Replacements in a nanobody against an Enterococcus fibronectin type III-like domain

The target was a fibronectin type III-like domain-containing protein from Enterococcus, and the sequence used may represent just one domain of it.

Target sequence: MSYTTFSMSPISIKEKGKNCLKVTTTVSNKGSRDGYEVVQLYIGAQYGRYIRPTKDLVAYKKVFVKSGDSVTVSFELTNKDFKYYDEEFNEIIDDGAYWIMVGNDSSQALTNKEEIEVRINE

Starting nanobody (VHH) sequence: QVQLVESGGGLVQAGGSLRLSCAASGINIKYRHMAWYRQDPGKQRALVARIESDGSTEYDDSVKGRFTISRDNAKNTVHLQMNSLKPEDTAVYYCNARALLSGRDYWGQGTQVTVSS

Structure prediction before any mutation:
Amino acid sequence: MSYTTFSMSPISIKEKGKNCLKVTTTVSNKGSRDGYEVVQLYIGAQYGRYIRPTKDLVAYKKVFVKSGDSVTVSFELTNKDFKYYDEEFNEIIDDGAYWIMVGNDSSQALTNKEEIEVRINE
Amino acid sequence: QVQLVESGGGLVQAGGSLRLSCAASGINIKYRHMAWYRQDPGKQRALVARIESDGSTEYDDSVKGRFTISRDNAKNTVHLQMNSLKPEDTAVYYCNARALLSGRDYWGQGTQVTVSS
């Protein structure tokens, strides 16, 4: 927990090229002190052929935000960020719905999420 | 499973207007660019208009100022308003979507637009 109060905007998601999603949020320092916020990006598969974590941390960025200021934070996701393993340790990706979630910890991220559809397999 | 269905094509006199629609199912259009292409007999499909998820647009030079692409994310539809139509606009028009993270293209069945002189 920081010594100041931060807020995050709802995430926005934009396709960027064939194999890239850009996930963006704005971090605002609502408190009276300058400080750092750790912005964390999680994905969560809503379906899986095999056992996998329900929520995976895939990236984070530590950003400095002056009191009263805002900073835009972006992440890029590729299909590699959606990989997990079958029972024979082959890398696989499930088609289906996923949550994309951003917050300053795993709990806050659950409240700042968007659903996407991934269709990689034929 | 993924389906794009075009409608609104037909026969129209030069100078007239048509509005094409593309209804998408099996994908959610709100996070991806959508596009219209057209194909003359014996030629490859050519881009007519593209609209990004943020609403920004790109047009082929031959249609700028006459055609407008738009999206309605709530209805999962994309439209192409075609004004001041010319005989050169005669073609089969296809709706296009790209699968997220794979770059695979989805295409509709096409809708015929015929502009008579």
């Amino acid at each position: 927990m920081s010594y100041t109060t931060f807020s995050m905007s709802p995430i926005s998601i934009k396709e960027k090229g064939k194999n890239c999603l850009k996930v963006t949020t704005t971090v605002s320092n609502k408190g009276s002190r300058d400080g750092y916020e750790v912005v964390q990006l999680y994905i969560g598969a809503q379906y899986g052929r095999y056992i996998r974590p329900t929520k995976d941390l895939v990236a984070y960025k530590k950003v400095f935000v002056k009191s009263g200021d805002s900073v835009t934070v972006s992440f890029e996701l590729t299909n590699k960020d959606f990989k997990y393993y079958d029972e024979e340790f082959n890398e696989i990706i499930d088609d289906g719905a996923y949550w994309i979630m951003v917050g300053n910890d795993s709990s806050q991220a659950l409240t700042n999420k968007e659903e996407i559809e991934v269709r990689i397999n034929e | 499973q993924v389906q794009l269905v075009e409608s609104g094509g037909g026969l129209v006199q030069a100078g007239g207007s048509l509005r094409l629609s593309c209804a998408a199912s099996g994908i959610n259009i709100k996070y991806r660019h959508m596009a219209w292409y057209r194909q003359d007999p014996g030629k490859q499909r050519a881009l007519v208009a593209r609209i990004e998820s943020d609403g920004s647009t790109e047009y082929d030079d031959s249609v700028k100022g006459r055609f407008t692409i738009s999206r309605d994310n709530a209805k999962n539809t994309v439209h192409l308003q075609m004004n001041s139509l010319k005989p050169e606009d005669t073609a089969v028009y296809y709706c296009n979507a790209r699968a997220l993270l794979s770059g695979r293209d989805y295409w509709g069945q096409g809708t015929q637009v015929t502009v008579s002189s």

The site considered here comprised target residues Ile13 to Leu21, the C-terminal stretch from Glu115 to Glu122, and nearby helix and strand positions. All structures and binding effects described here were computed, and none was measured. Nanobody residues are numbered sequentially along the chain. Each mutant was compared with the parent, meaning the best design up to that point. The starting nanobody could not be placed reliably on the target.

(1) p.Asn28Arg + p.Ser56Asp was predicted to be neutral. The pair added a positive charge to CDR1 and a negative one to CDR2, but the binding mode remained uncertain, so neither could be assigned a partner. The parent was kept.

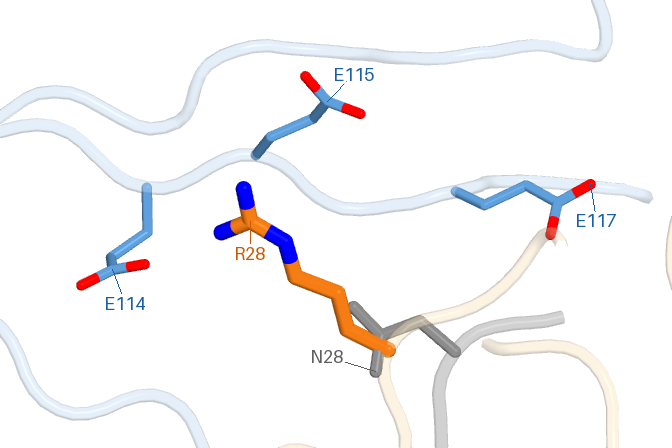
The p.Asn28Arg replacement near target Glu114, Glu115 and Glu117, with the old side chain gray, the new one orange and target residues blue. Dashes in these pictures mark polar contacts in a single prediction; the text counts only contacts that most of the models share.

(2) p.Gly26Asn + p.Tyr31Arg was predicted to be harmful. CDR1 lost a flexible glycine and traded an aromatic ring for a charge. With neither design reliably docked, contacts could not explain the decline.

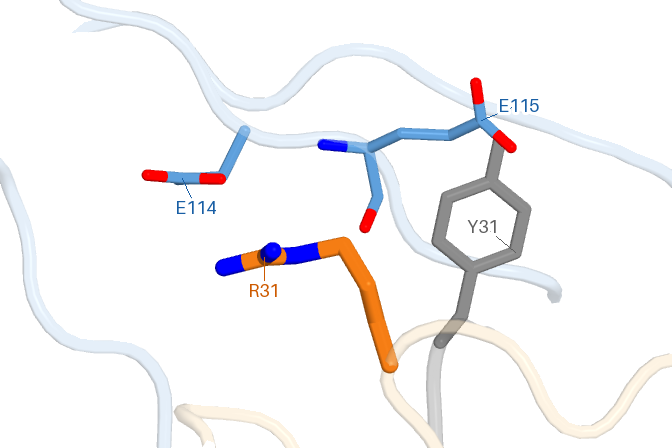
The p.Tyr31Arg replacement beside target Glu114 and Glu115, with the old binder laid onto the new pose.

(3) With p.Leu100Arg, predicted affinity fell. As the only replacement, it suggested that this CDR3 position suited a hydrophobic side chain better than a long, charged one, although no dependable contacts were available.

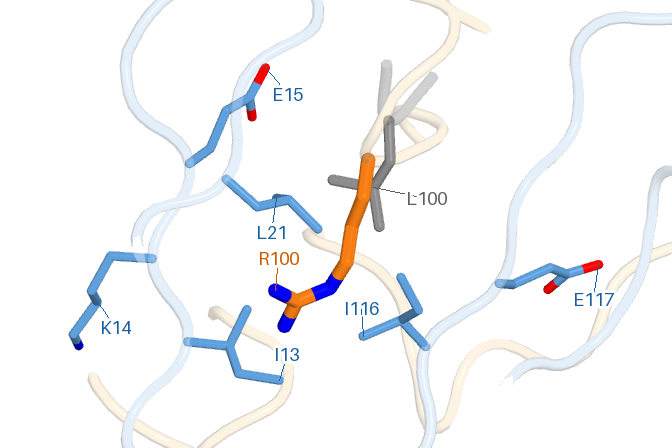
The p.Leu100Arg replacement among target Ile13, Lys14, Glu15, Leu21, Ile116 and Glu117.

(4) p.Ser53Pro + p.Tyr106Phe was predicted to be deleterious. Proline restricts the CDR2 backbone, and phenylalanine removes a hydroxyl from CDR3. Either could have mattered, but the placement stayed unresolved.

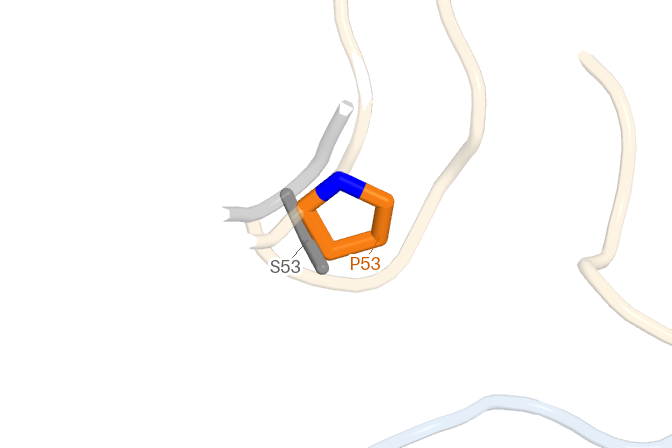
The p.Ser53Pro replacement, with the old binder laid onto the new pose and no target residue close enough to draw.

(5) For p.Gly26Glu + p.Leu101Val, the modelled interface deteriorated. An acid entered CDR1 while a hydrophobic side chain in CDR3 became shorter. Again, no trustworthy binding mode emerged to separate their effects.

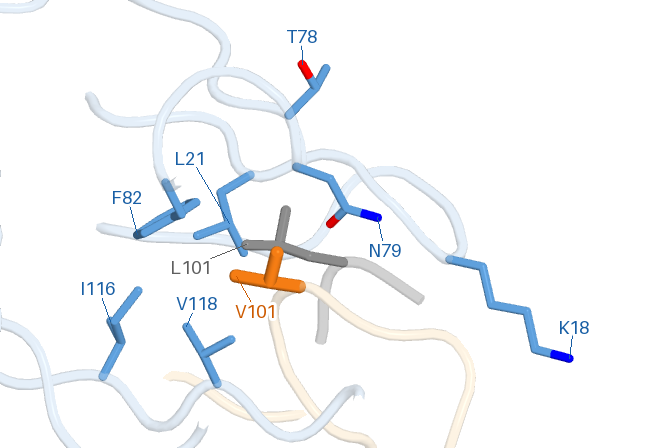
The p.Leu101Val replacement near target Leu21, Phe82, Ile116 and Val118.

(6) p.Ile27Tyr + p.Ala99Lys was predicted to be harmful. Both side chains grew, one in CDR1 and one in CDR3, but the docking was too uncertain to show whether bulk or the added charge was responsible.

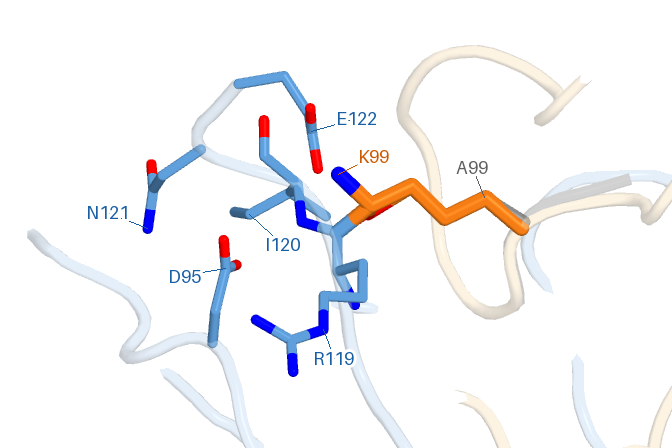
The p.Ala99Lys replacement near target Asp95 and Arg119 to Glu122.

(7) Under p.Arg32Glu + p.Arg98Lys, predicted affinity fell. The first replacement reversed a CDR1 charge and the second conserved one in CDR3. No reliable contacts accounted for the result, and the starting sequence remained the parent.

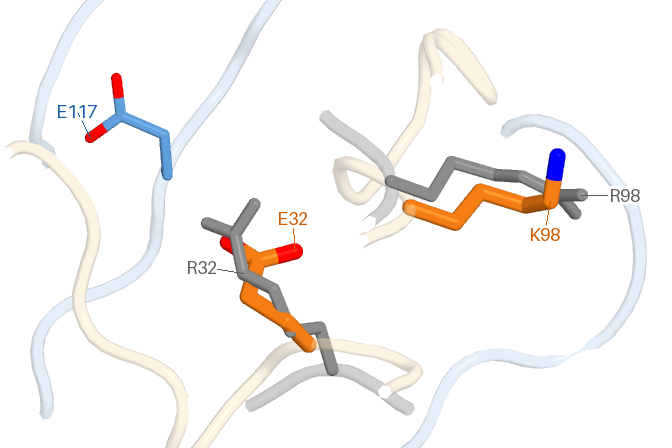
The p.Arg32Glu + p.Arg98Lys replacements with target Glu117, the old binder laid onto the new pose.

(8) p.Tyr31Leu + p.Arg32Trp was predicted to be beneficial and became the parent. The nanobody now adopted a well-defined position, with Leu31 against target Glu115 and Glu117, and Trp32 against Glu117 and Arg119. Charged side chains have nonpolar stems, which probably offered these two CDR1 residues a surface to cover. Their separate contributions were not resolved.

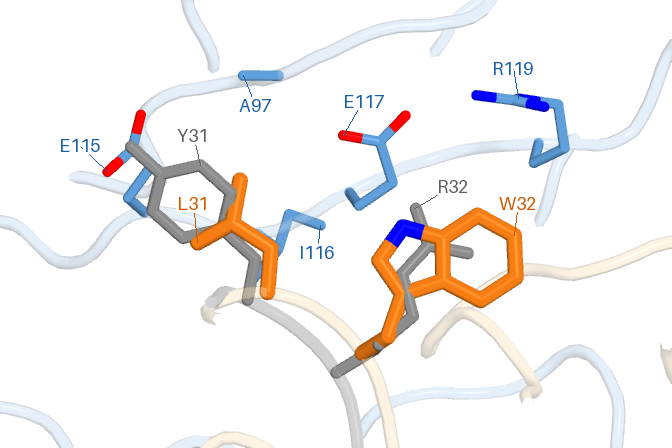
The p.Tyr31Leu + p.Arg32Trp replacements by target Glu115, Ile116, Glu117 and Arg119, with the old binder laid onto the new pose.

(9) p.Ala99Asp + p.Leu100Asn was predicted to be strongly deleterious, and the defined binding mode disappeared. In the parent, Ala99 had rested against target Glu117, and Leu100 against Leu21 and Ile116. An acid beside a glutamate and a polar amide on hydrophobic residues were both plausible causes.

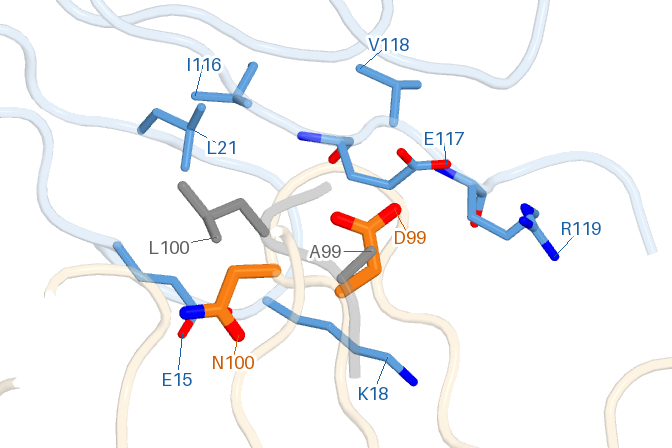
The p.Ala99Asp + p.Leu100Asn replacements near target Leu21, Ile116 and Glu117, with the mutant laid onto the parent's pose.

(10) p.Asp54Thr + p.Ser56Gly was predicted to be harmless. Asp54 had formed a salt bridge with target Lys14, which Ser56 had only grazed, and neither new residue kept a stable contact. This CDR2 bridge therefore appeared dispensable. The parent was retained.

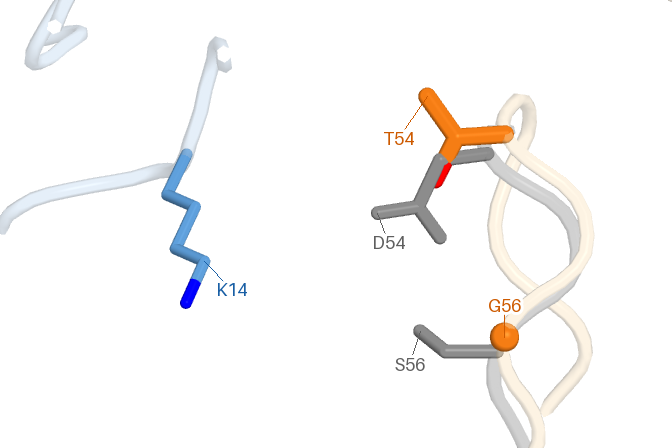
The p.Asp54Thr + p.Ser56Gly replacements beside target Lys14.

(11) With p.Trp32Leu + p.Gly103Arg, predicted affinity was about unchanged. Leu32 still met target Glu117 but no longer reached Arg119. Arg103 preserved the glycine's backbone hydrogen bond to Arg119 and added contact with Ile120. Elsewhere, nanobody Ile27 met Arg119, Lys30 formed a salt bridge with Glu115, and Leu31 reached Ile116. Gains and losses may have cancelled, and the pair was not adopted.

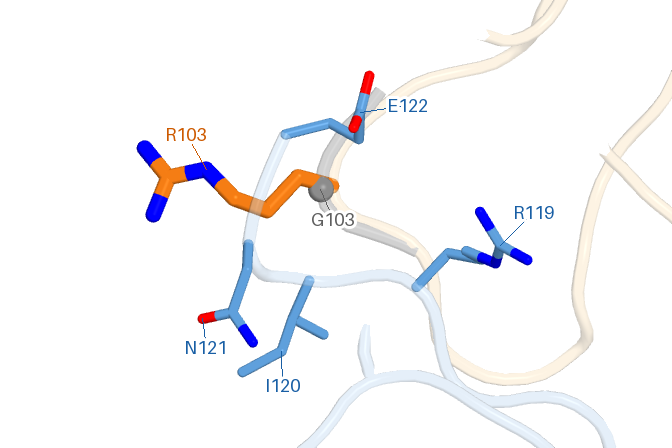
The p.Gly103Arg replacement alongside target Arg119, Ile120, Asn121 and Glu122.

(12) p.Leu101His + p.Ser102Asp was predicted to be very harmful, leaving no reliable docking. Leu101 had nestled among target Asn19, Leu21, Phe82 and Val118, with a backbone hydrogen bond to Arg119. Ser102 had only brushed Asn19, Arg119 and Ile120. A polar ring in that largely hydrophobic pocket was the likelier cause, though the new acid may have contributed.

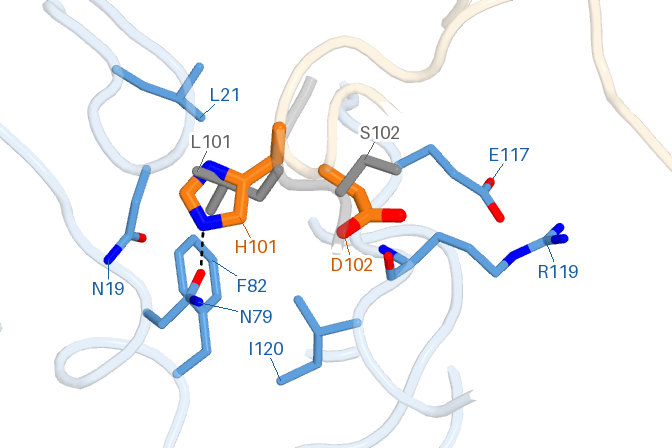
The p.Leu101His + p.Ser102Asp replacements near target Asn19, Leu21, Phe82, Arg119 and Ile120.

(13) For p.Asn28Arg + p.Gly103Ser, the modelled interface improved greatly, and this mutant became the parent. Asn28 had lacked a stable partner, whereas Arg28 formed a salt bridge with target Glu115. Ser103 gave up the backbone hydrogen bond to Arg119 and lay at the fringe of Lys18 and Glu122.

Nanobody Leu31 also gained contact with Ile116, Trp32 a hydrogen bond to Glu117, and His33 contact with Glu15. Ala99 left Glu117, and Leu101 lost its backbone bond to Arg119. Arg28 had brought no gain alongside Asp56 in mutant 1, so it may have needed an established binding mode, or Ser103 may have driven the improvement.

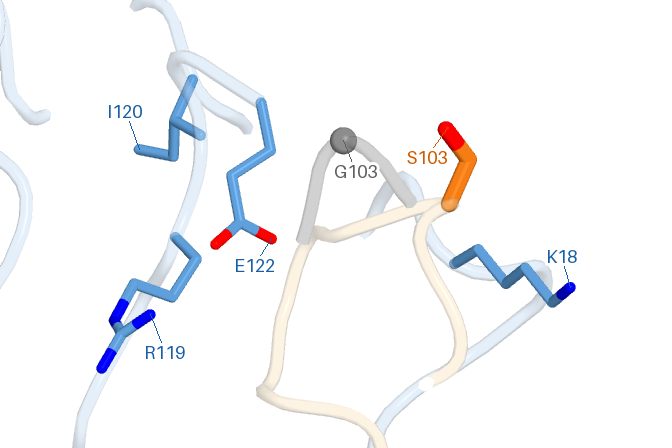
The p.Gly103Ser replacement near target Lys18, Arg119, Ile120 and Glu122.

(14) p.Thr57Leu was predicted to be helpful and was carried forward. Neither side chain at this CDR2 position made a lasting contact with the target, so the contacts did not explain the gain. An indirect effect on the nanobody's conformation was possible.

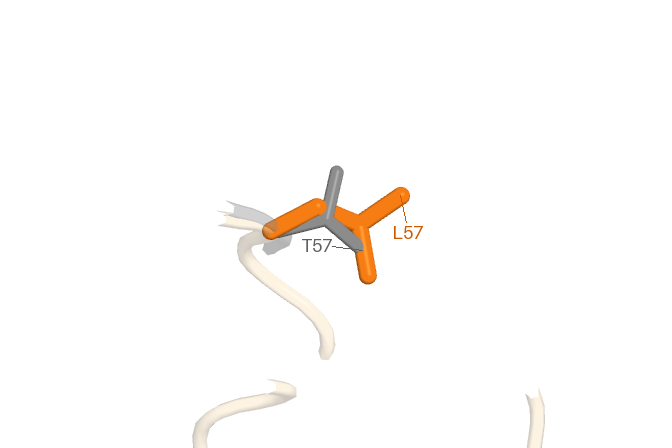
The p.Thr57Leu replacement, with no target residue close enough to draw.

(15) With p.Leu31Ala, predicted affinity fell sharply. Leucine had covered target Glu115, Ile116 and Glu117, which alanine scarcely reached. Trp32 lost its hydrogen bond to Glu117, and nanobody Arg98 moved away from Lys18. Renewed contact between Ala99 and Glu117, and a restored backbone bond from Leu101 to Arg119, did not compensate. This single replacement suggested that position 31 needed enough nonpolar bulk to cover the strand.

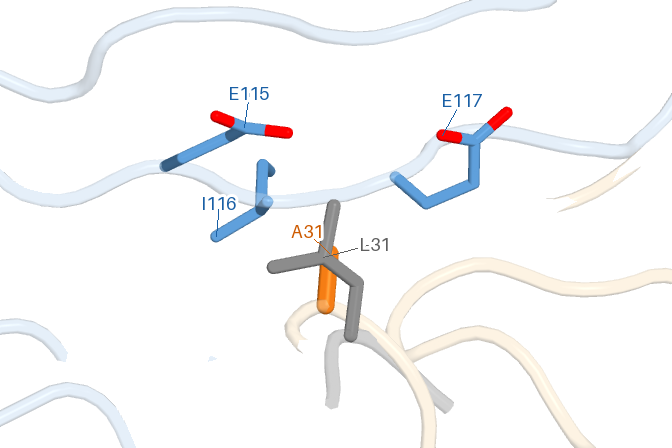
The p.Leu31Ala replacement against target Glu115, Ile116 and Glu117.

(16) p.Leu101Asn + p.Ser103Ile was predicted to be highly deleterious. Leu101 had contacted target Asn19, Cys20, Leu21, Phe82, Val118 and Ile120. Asn101 kept the backbone hydrogen bond to Glu15, stayed against Asn19 and Leu21, and bonded to the Cys20 backbone, but lost Phe82, Val118 and Ile120. Ile103 had no stable partner, while nanobody Glu52 lost its salt bridge to Lys14 and Arg98 left Lys18. One added hydrogen bond was probably a poor exchange for hydrophobic burial.

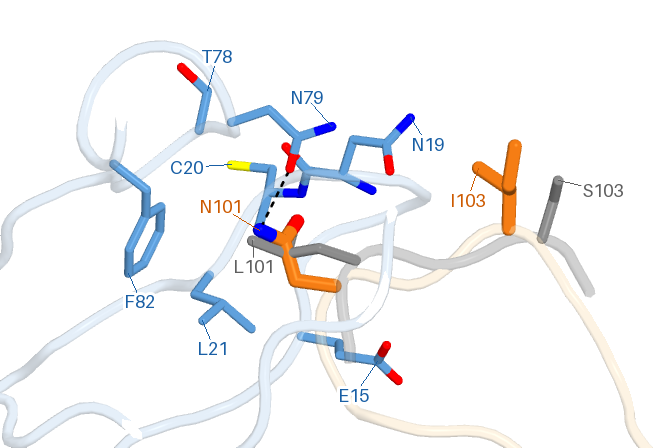
The p.Leu101Asn + p.Ser103Ile replacements near target Glu15, Asn19, Cys20, Leu21 and Phe82.

(17) Under p.Ile27Val + p.Leu101Glu, the modelled interface deteriorated severely and the nanobody could no longer be placed with confidence. Ile27 had only skimmed target Arg119, so shortening it seemed the smaller disturbance. Putting a charge into the pocket occupied by Leu101 was the more probable cause.

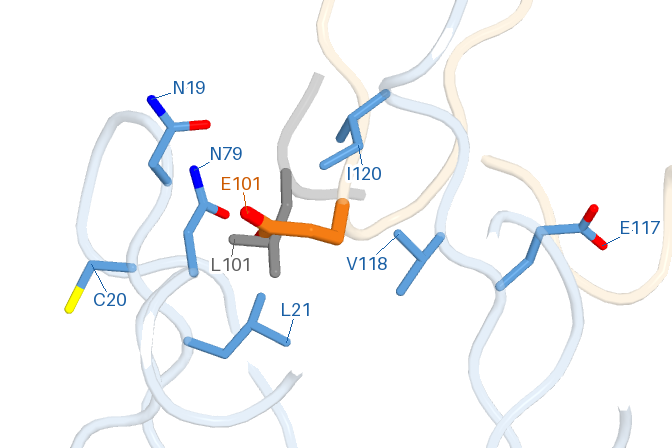
The p.Leu101Glu replacement among target Asn19, Cys20, Leu21, Val118 and Ile120.

(18) p.Leu31Tyr + p.Leu101Phe was predicted to be very harmful. Tyr31 touched and hydrogen-bonded to target Glu115 but lost Ile116 and Glu117. Phe101 retained most of the leucine's partners, gaining Thr78 and losing Ile120. Nanobody Leu100 lost its backbone hydrogen bond to Arg119, and Arg98 left Lys18. Either ring may have been too bulky to let the loops sit as before.

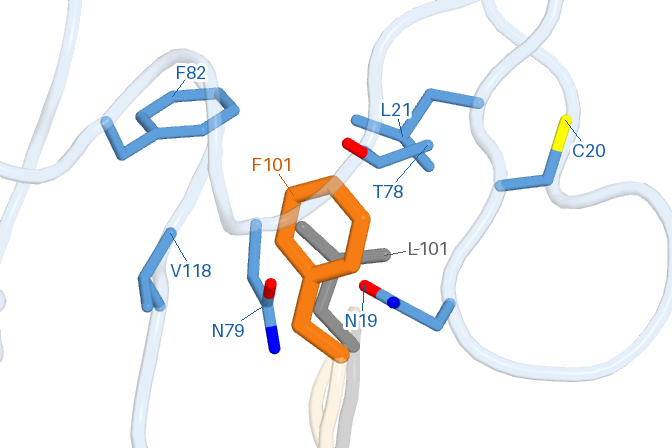
The p.Leu101Phe replacement among target Asn19, Cys20, Leu21, Thr78, Phe82 and Val118.

(19) With p.Leu31Tyr + p.Trp32Tyr, predicted affinity fell steeply. Tyr31 bonded to target Glu115 and stayed against Glu117, but again lost Ile116. Tyr32 still touched Glu117, while its hydrogen bond went to Arg119 instead. Nanobody Leu101 and Ser103 gained backbone bonds to Arg119, and Ser103 met Ile120, whereas Ala99 left Arg119 and Arg98 left Lys18. Extra hydrogen bonds apparently could not offset the altered fit. Tyr31 was shared with mutant 18, making it a suspect, though it was not isolated.

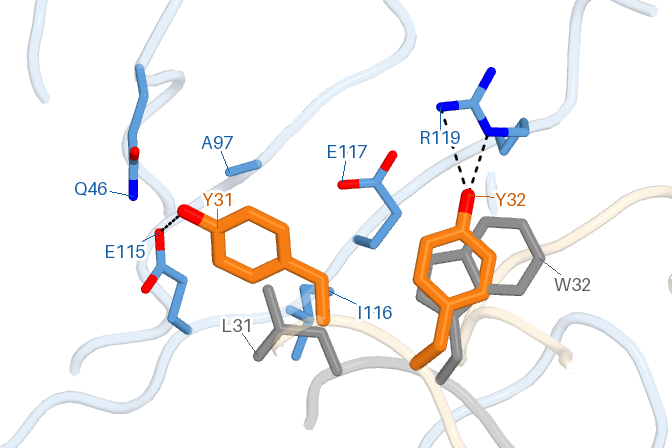
The p.Leu31Tyr + p.Trp32Tyr replacements near target Glu115, Ile116, Glu117 and Arg119.

The best design overall was mutant 14, carrying p.Asn28Arg + p.Tyr31Leu + p.Arg32Trp + p.Thr57Leu + p.Gly103Ser. It had a confidently modelled interface and was predicted to bind far better than the start.

Final nanobody sequence: QVQLVESGGGLVQAGGSLRLSCAASGIRIKLWHMAWYRQDPGKQRALVARIESDGSLEYDDSVKGRFTISRDNAKNTVHLQMNSLKPEDTAVYYCNARALLSSRDYWGQGTQVTVSS

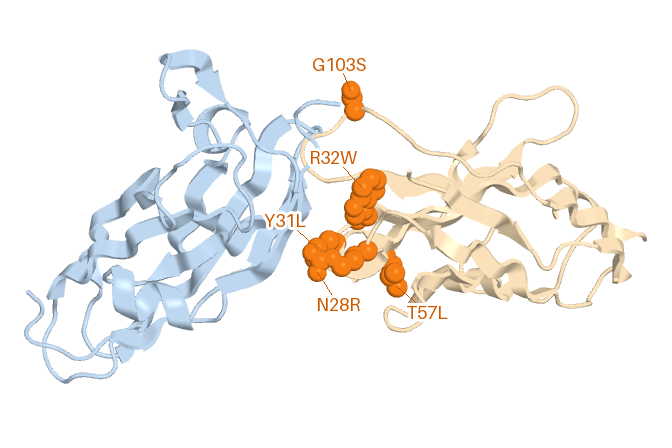
The whole final complex, with the target pale blue, the binder pale orange and side chains differing from the start as orange spheres.

The predictions favored a hydrophobic CDR3 tip: Leu100 against target Leu21 and Ile116, with a backbone bond to Arg119, and Leu101 in the pocket lined by Leu21, Phe82, Val118 and Ile120. Every mutant altering either leucine fared worse, although position 101 was never changed alone. In CDR1 they favored a medium aliphatic side chain at 31, spanning target Glu115 to Glu117, together with Trp32 over Glu117 and Arg119 and a positive charge at 28 facing Glu115. Leucine at 32 was tolerated alongside Arg103.

Polar contacts surrounded this core. Nanobody His33 and Arg98 engaged target Glu15, Glu52 and Asp54 paired with Lys14, Ser102 bonded to the Arg119 backbone, and Arg104 and Tyr106 met Glu122. Most were not tested individually, and the Asp54 bridge appeared expendable in an earlier parent. Leu57 was favored for reasons the contacts did not reveal, and Ser103 only as part of a pair.

The predictions argued against polar or charged side chains at 100 and 101, against alanine at 31 and, less certainly, against aromatic rings at 31 or 101. Above all, they disfavored giving up close nonpolar contact in exchange for additional hydrogen bonds.